User: The target is a plasmid stabilization system protein from Nitrosomonadales. Where does this nanobody sit on it?

Target: MPVRFASSAEADLLDLWLVIAEDNLTAADTVLDSIYGTAMLIGTQPEMGRARPELAEGLRSFPTKTPYNIFYLPDSDGVIVIRVLRHARDIDAEFF

Starting nanobody: EVQLVESGGGLVQTGDSLRLSCAASGSSFDIGSAAWFRQAPGKQRELVARVLSDGSTSYADFAKVRFTISRDTAKQTVYLQMSSLRPEDTAVYYCAVLISIRGYWGQGTQVTVSS

Here is the predicted structure of the unmutated complex.
């Protein structure tokens, strides 16, 4: 199933990549690759993420092997990633 | 493979303007979001400006008034228009882009502002 990235997720990905790249460009690329691989996995099994109705209707989250979690919604023919946020961050519905 | 080429740097005087360009080549993809950042000798790299695929922008505090980031999707090029340049703007300027969530980093272009 197609996996798309909303502008909000795109901003999250650029921001996290830039922060990591300040210290280690190879690590920054590795983190993006890990997040992308996890997003592709979500596309094959969209229901695998934890439902987060307290944040937004239909929203699911799934942890990556990095410090970041993926937040996504169903899309017409797949899933759309809405945010990619650090797992320790305080999260509320305003992020969605 | 995608390659980024920055250009437009050089030696200028305080108060001058420069426009930096970052062109993506070898790609049938559209540039998604993009950013410029800079690194002066002995300092950490710092974000200058970014633009997202929807056109929204944000800037570092030192850049908010004097610099403008823009993108020309037809040319697959990202620009940084710099005005009222100061000696503290002396740095190597790097562009970074996301294309389908992969990050690409340019080689940098030197900007030197003399007093």
């Amino acid at each position: 199933m197609p996996v798309r990235f909303a502008s909000s997720a795109e901003a999250d990905l650029l921001d996290l990549w830039l922060v990591i790249a300040e210290d280690n460009l190879t690590a920054a690329d590795t983190v993006l690759d890990s997040i992308y691989g996890t997003a592709m996995l979500i596309g094959t099994q969209p229901e695998m993420g934890r439902a987060r109705p307290e944040l937004a209707e239909g929203l699911r989250s799934f942890p990556t092997k990095t410090p970041y979690n993926i937040f996504y919604l169903p899309d017409s023919d797949g899933v759309i990633v809405i945010r990619v946020l650090r797992h320790a961050r305080d999260i509320d519905a305003e992020f969605f | 493979e995608v390659q980024l080429v920055e250009s437009g740097g050089g030696l200028v005087q305080t108060g001058d303007s420069l426009r930096l360009s970052c062109a993506a080549s070898g790609s049938s993809f559209d540039i998604g979001s993009a950013a410029w950042f800079r690194q002066a000798p002995g300092k950490q790299r710092e974000l200058v400006a970014r633009v997202l695929s929807d056109g929204s922008t944000s800037y570092a505090d030192f850049a908010k008034v004097r610099f403008t980031i823009s993108r020309d999707t037809a040319k697959q090029t990202v620009y940084l228009q710099m005005s009222s340049l100061r000696p503290e703007d002396t740095a190597v300027y790097y562009c970074a882009v996301l294309i389908s969530i992969r990050g690409y980093w340019g080689q940098g272009t030197q900007v030197t502002v003399s007093s």

Expert: It covers a helical surface where the target's hydrophobic L14, W17 and L18 lie among acidic residues. All structures and binding changes here are computed predictions, not experimental observations. Numbering runs sequentially along each chain, without an antibody scheme, and edited positions are always the binder's.

User: What does L to W at position 98 do?

Expert: This CDR3 leucine rests against target L13 and L14. The mutant underperforms the start in silico. No reliable pose emerges, but tryptophan may be too bulky.

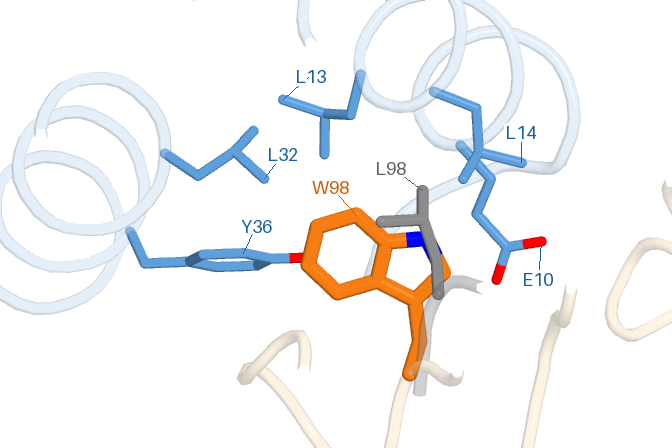
L to W at position 98 near target L13 and L14, with the old side chain gray, the new orange and target residues blue. These views use one predicted model apiece and draw its polar contacts as dashes; the text follows the consensus of the predictions, so the two can differ.

User: And L to W at position 52 with L to F at position 98?

Expert: In CDR2, L52 touches target A11, while L98 meets target L13 and L14. The pair is predicted to weaken binding. The pose is uncertain, and neither ring can be blamed alone.

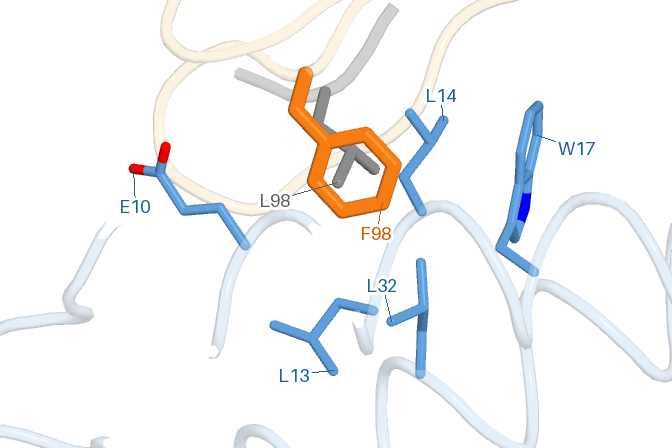
L to F at position 98, near target L13, L14 and W17.

User: What about S to T at position 33 with L to Q at position 98?

Expert: CDR1's S33 contacts target E10, and L98 the same two leucines. This mutant underperforms in silico, with no dependable pose. Polar glutamine may suit that greasy patch poorly.

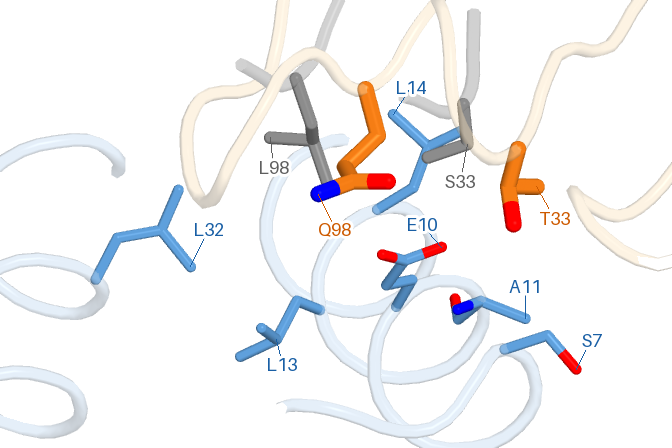
S to T at position 33 and L to Q at position 98, near target E10 and L14.

User: S to W at position 53 with L to A at position 98?

Expert: CDR2's S53 hydrogen-bonds to target E10 through backbone and side chain; L98 lies on the target's leucines. Predicted binding weakens. Without a trustworthy pose, lost bonding or packing is only a guess.

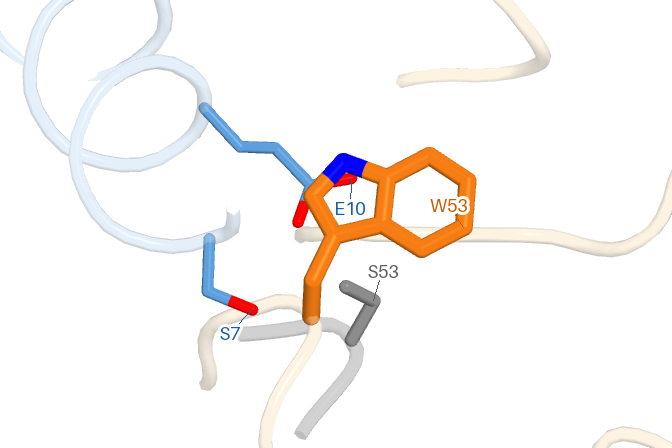
S to W at position 53, laid onto the earlier pose beside target S7 and E10.

User: How does I to R at position 101 fare?

Expert: This CDR3 isoleucine contacts target F5, L13 and Y36. The mutant greatly outperforms the start in silico and becomes the best design so far. Arginine keeps only Y36, so contacts don't explain the gain, though its charge may complement the acidic surface.

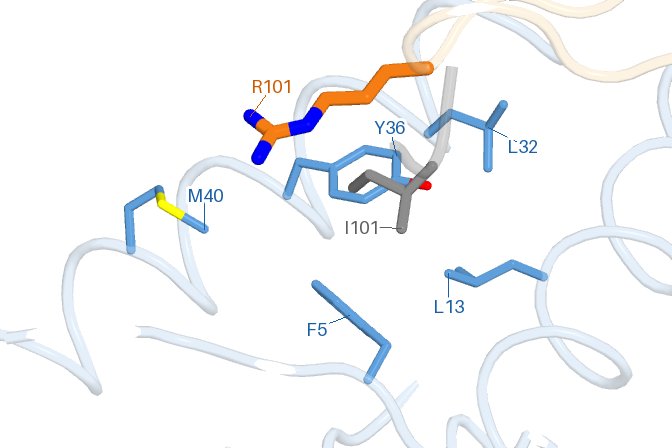
I to R at position 101, near target F5, L13 and Y36.

User: On that background, G to N at position 32 with R to I at position 102?

Expert: CDR1's G32 grazes target E10, and CDR3's R102 grazes target D29. Binding is predicted to weaken sharply. N32 has no lasting contact, I102 still brushes target D29, and binder L98 gains target L32, leaving the drop unexplained.

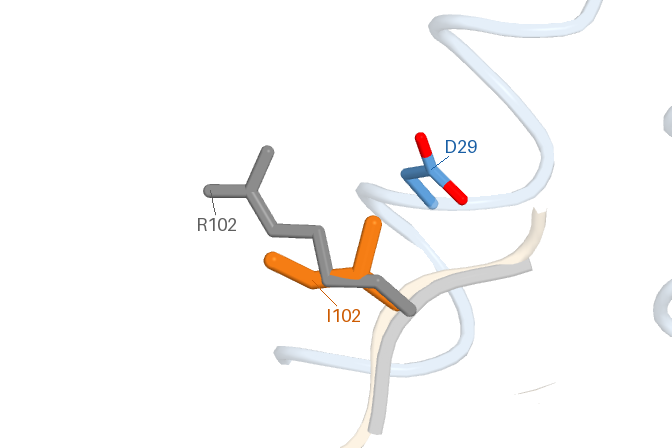
R to I at position 102, beside target D29.

User: F to D at position 29 with T to A at position 57?

Expert: Neither residue, in CDR1 and CDR2 respectively, steadily touches the target. The mutant outperforms in silico, so both edits stay. Both remain off the interface, but binder L98 and R102 now lean on target L32 and D29 respectively, suggesting an indirect effect.

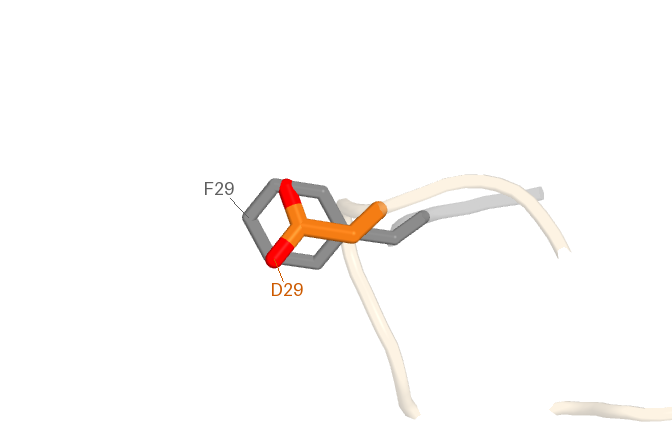
F to D at binder position 29, with no target residue close enough to draw.

User: L to P at position 98?

Expert: The leucine now nestles among target L14, W17 and L32. Proline is predicted to weaken binding greatly. No pose is convincing; its constrained backbone may distort CDR3.

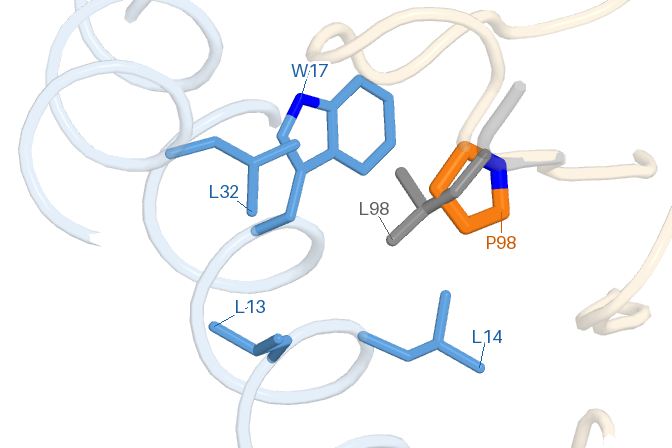
L to P at position 98, laid onto the earlier pose near target L14, W17 and L32.

User: S to F at position 53 with D to S at position 54?

Expert: These CDR2 residues hydrogen-bond to target E10 and S7 respectively. The mutant underperforms badly in silico. F53 merely rests on E10, S54 bonds to both, and binder S33 and W105 lose target E10 and E22 respectively. The new bonds may not replace those of S53.

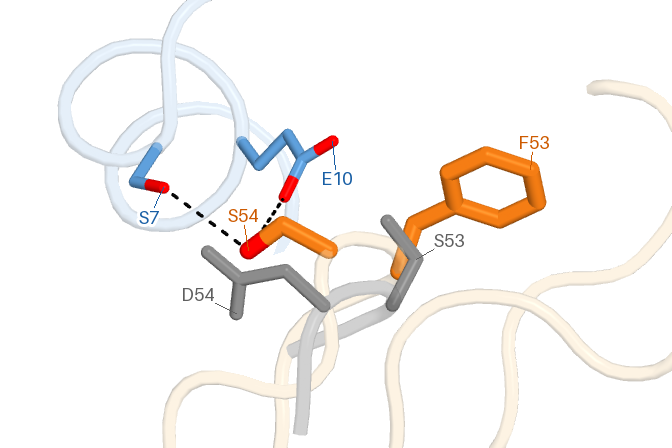
S to F at position 53 and D to S at position 54, beside target S7 and E10.

User: S to A at position 58 with S to G at position 100?

Expert: CDR2's S58 has no stable contact, and CDR3's S100 skims target Y36. The pair is predicted to strengthen binding and is carried forward. Contacts at both positions are unchanged, while binder R45 loses target E22 and binder R50 its salt bridge to target D15. That doesn't explain the gain; perhaps glycine relaxes the loop.

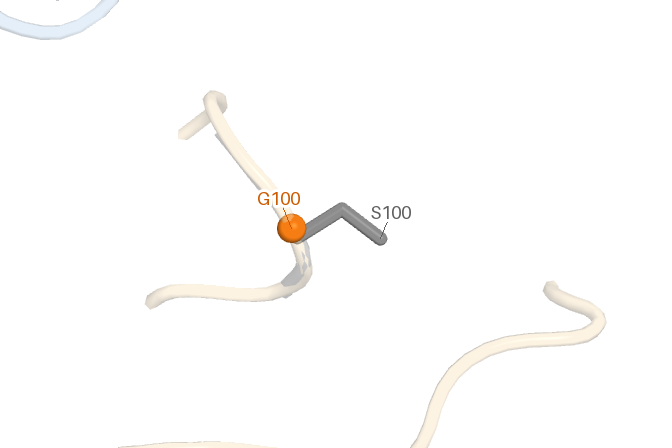
S to G at position 100, with no target residue close enough to draw.

User: A to R at position 35 with S to Y at position 53?

Expert: CDR1's A35 touches target L18, and S53 bonds to target E10. In silico, this falls far short, underperforming the best design so far. R35 adds a salt bridge to target D15, and Y53 bonds to the backbone of target F5 and S7. The E10 bonds vanish and binder L98 leaves target W17, possibly outweighing those gains.

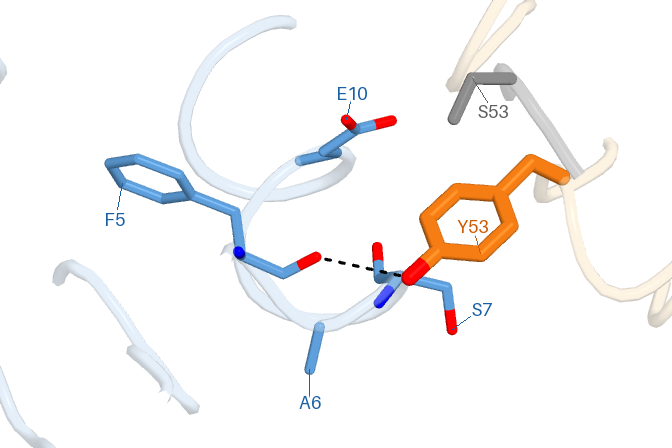
S to Y at position 53, near target F5, S7 and E10.

User: R to G at position 101 with Y to H at position 104?

Expert: R101 by now salt-bridges target D33 and lies against target Y36; CDR3's Y104 brushes target W17. Predicted binding weakens greatly. H104 still brushes W17, but G101 only grazes target L32 and Y36. Losing arginine's charge and reach is the likelier cause.

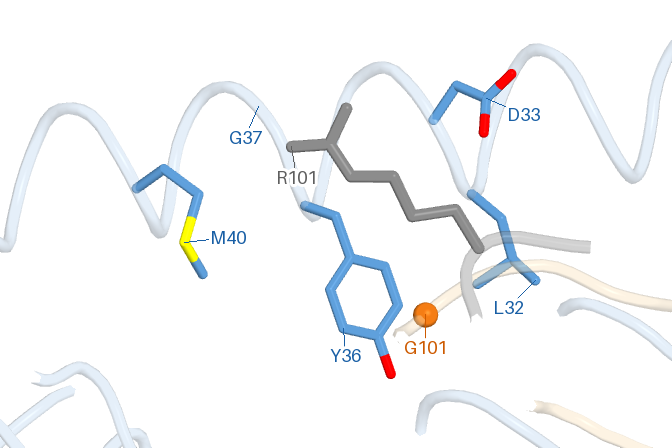
R to G at position 101, near target L32, D33 and Y36.

User: A to L at position 35 with G to N at position 103?

Expert: A35 meets target L18, and CDR3's G103 makes a backbone hydrogen bond to target D29. The mutant heavily underperforms in silico. Its placement is uncertain, but either larger residue might crowd the interface.

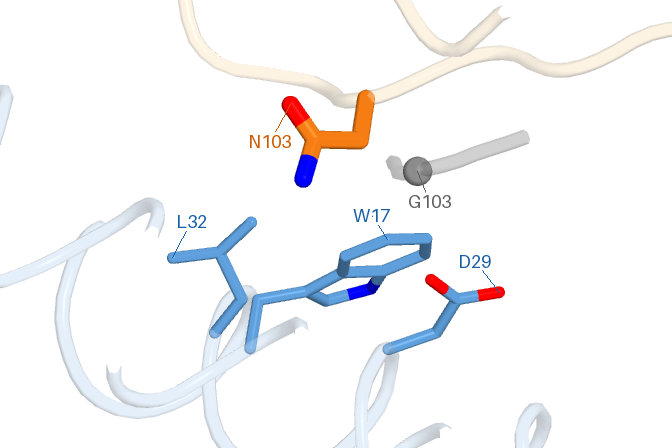
G to N at position 103, near target W17, D29 and L32.

User: L to Y at position 98 with G to T at position 100?

Expert: L98 contacts target L14, W17 and L32, while G100 skims target Y36. These edits are predicted to weaken binding markedly. No clear pose results; added bulk in CDR3 could be responsible.

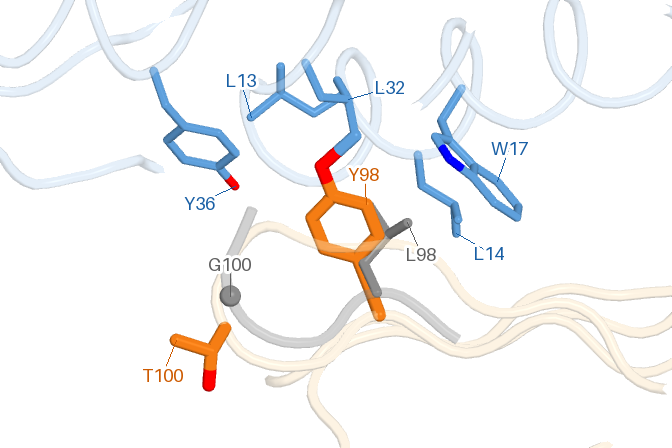
L to Y at position 98 and G to T at position 100, near target W17 and Y36.

User: L to F at position 52 with R to D at position 102?

Expert: L52 covers target S7, E10 and A11, and R102 salt-bridges target D29. The mutant performs about equally in silico and is not kept. F52 retains S7 and A11, while D102 sits near the like-charged target D33. New salt bridges from binder R45 and R50 to target E22 and D15 may compensate.

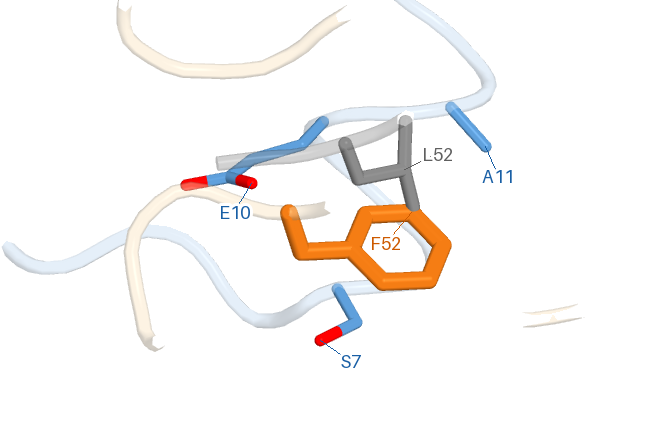
L to F at position 52, beside target S7, E10 and A11.

User: D to L at position 29?

Expert: The binder's D29 has no steady target partner. Predicted binding is essentially unchanged, so aspartate stays. Leucine finds no partner either, which probably explains the tolerance.

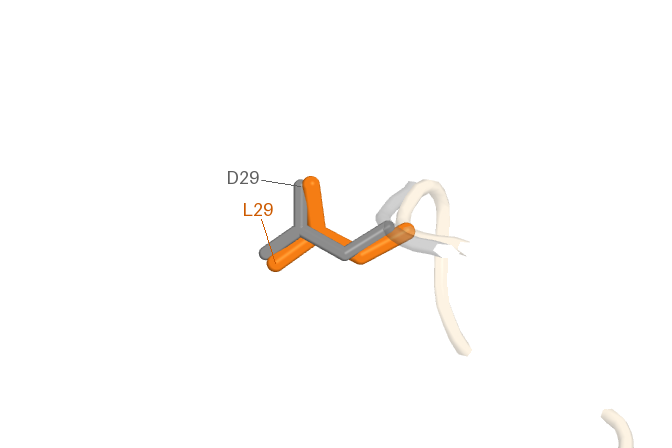
D to L at binder position 29, with no target residue close enough to draw.

User: L to W at position 52 with R to N at position 102?

Expert: L52 touches target S7, E10 and A11; R102 pairs with target D29. The mutant underperforms by a wide margin in silico. W52 bonds to the backbone of S7, N102 only grazes target L32, and binder L98 loses target W17 and L32. Disturbed central packing may be the cost.

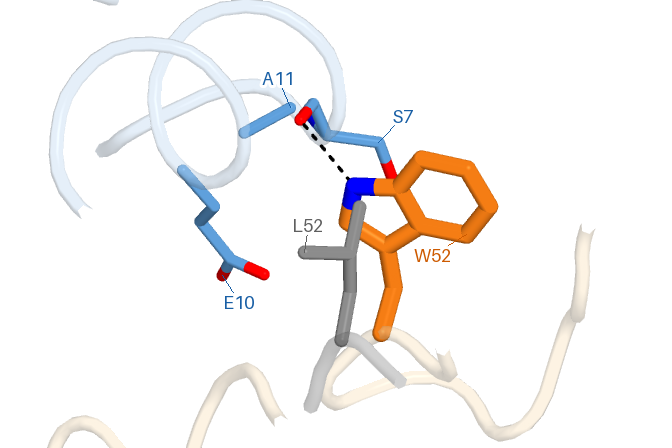
L to W at position 52, beside target S7, E10 and A11.

User: L to Y at position 98 alone?

Expert: The leucine sits against target L14, W17 and L32. This single edit is predicted to weaken binding severely. No reliable pose appears, but the spot seems to need leucine's shape and nonpolar character.

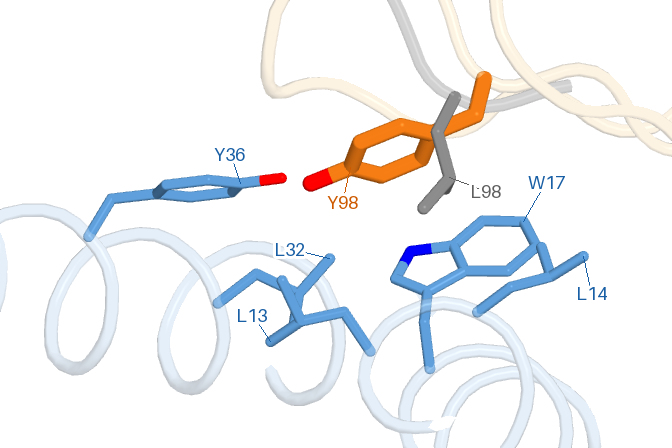
L to Y at position 98, near target L14, W17 and L32.

User: R to K at position 102 with Y to F at position 104?

Expert: R102 salt-bridges target D29, and Y104 brushes target W17. The mutant roughly matches the best design so far in silico and is not adopted. K102 touches D29 without the bridge, and F104 still brushes W17, so these similar side chains seem adequate.

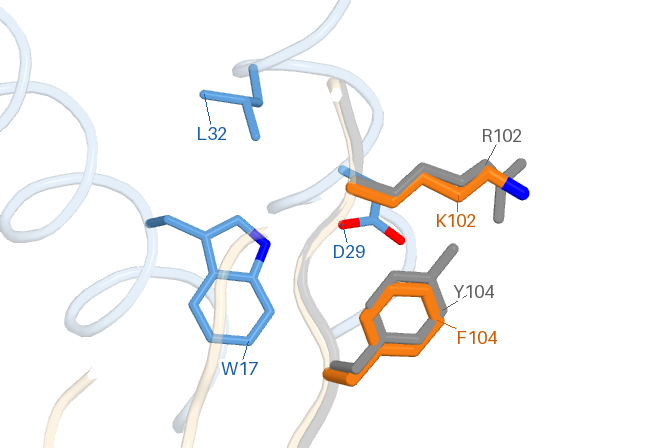
R to K at position 102 and Y to F at position 104, near target W17 and D29.

User: Which design is best overall?

Expert: It carries F to D at position 29, T to A at position 57, S to A at position 58, S to G at position 100 and I to R at position 101. It far outperforms the start in silico, with a confidently modelled interface.

Final nanobody: EVQLVESGGGLVQTGDSLRLSCAASGSSDDIGSAAWFRQAPGKQRELVARVLSDGSAAYADFAKVRFTISRDTAKQTVYLQMSSLRPEDTAVYYCAVLIGRRGYWGQGTQVTVSS

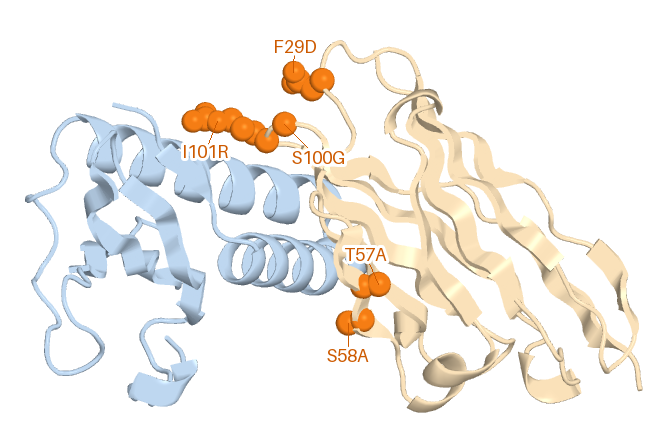
The final complex, with the target pale blue, the binder pale orange and side chains that differ from the start as orange spheres.

User: What does this target want from a binder?

Expert: The predictions favor leucine at position 98, against target L14, W17 and L32, and arginine at 101, reaching target D33 and Y36. They also favor serine at 53, bonding to target E10, alanine at 35 against target L18, and glycine at 103, bonding to target D29, though that evidence comes from paired edits. Binder S33, F37, R50, L52 and W105 supply further packing.

Position 102 faces target D29, but its salt bridge appears dispensable. The edits at 29, 57, 58 and 100 help as pairs, with no individual credit established. The predictions argue against replacing binder L98, stripping the side chain from 101, putting aromatic rings at 53 or tryptophan at 52, and enlarging 35 or 103.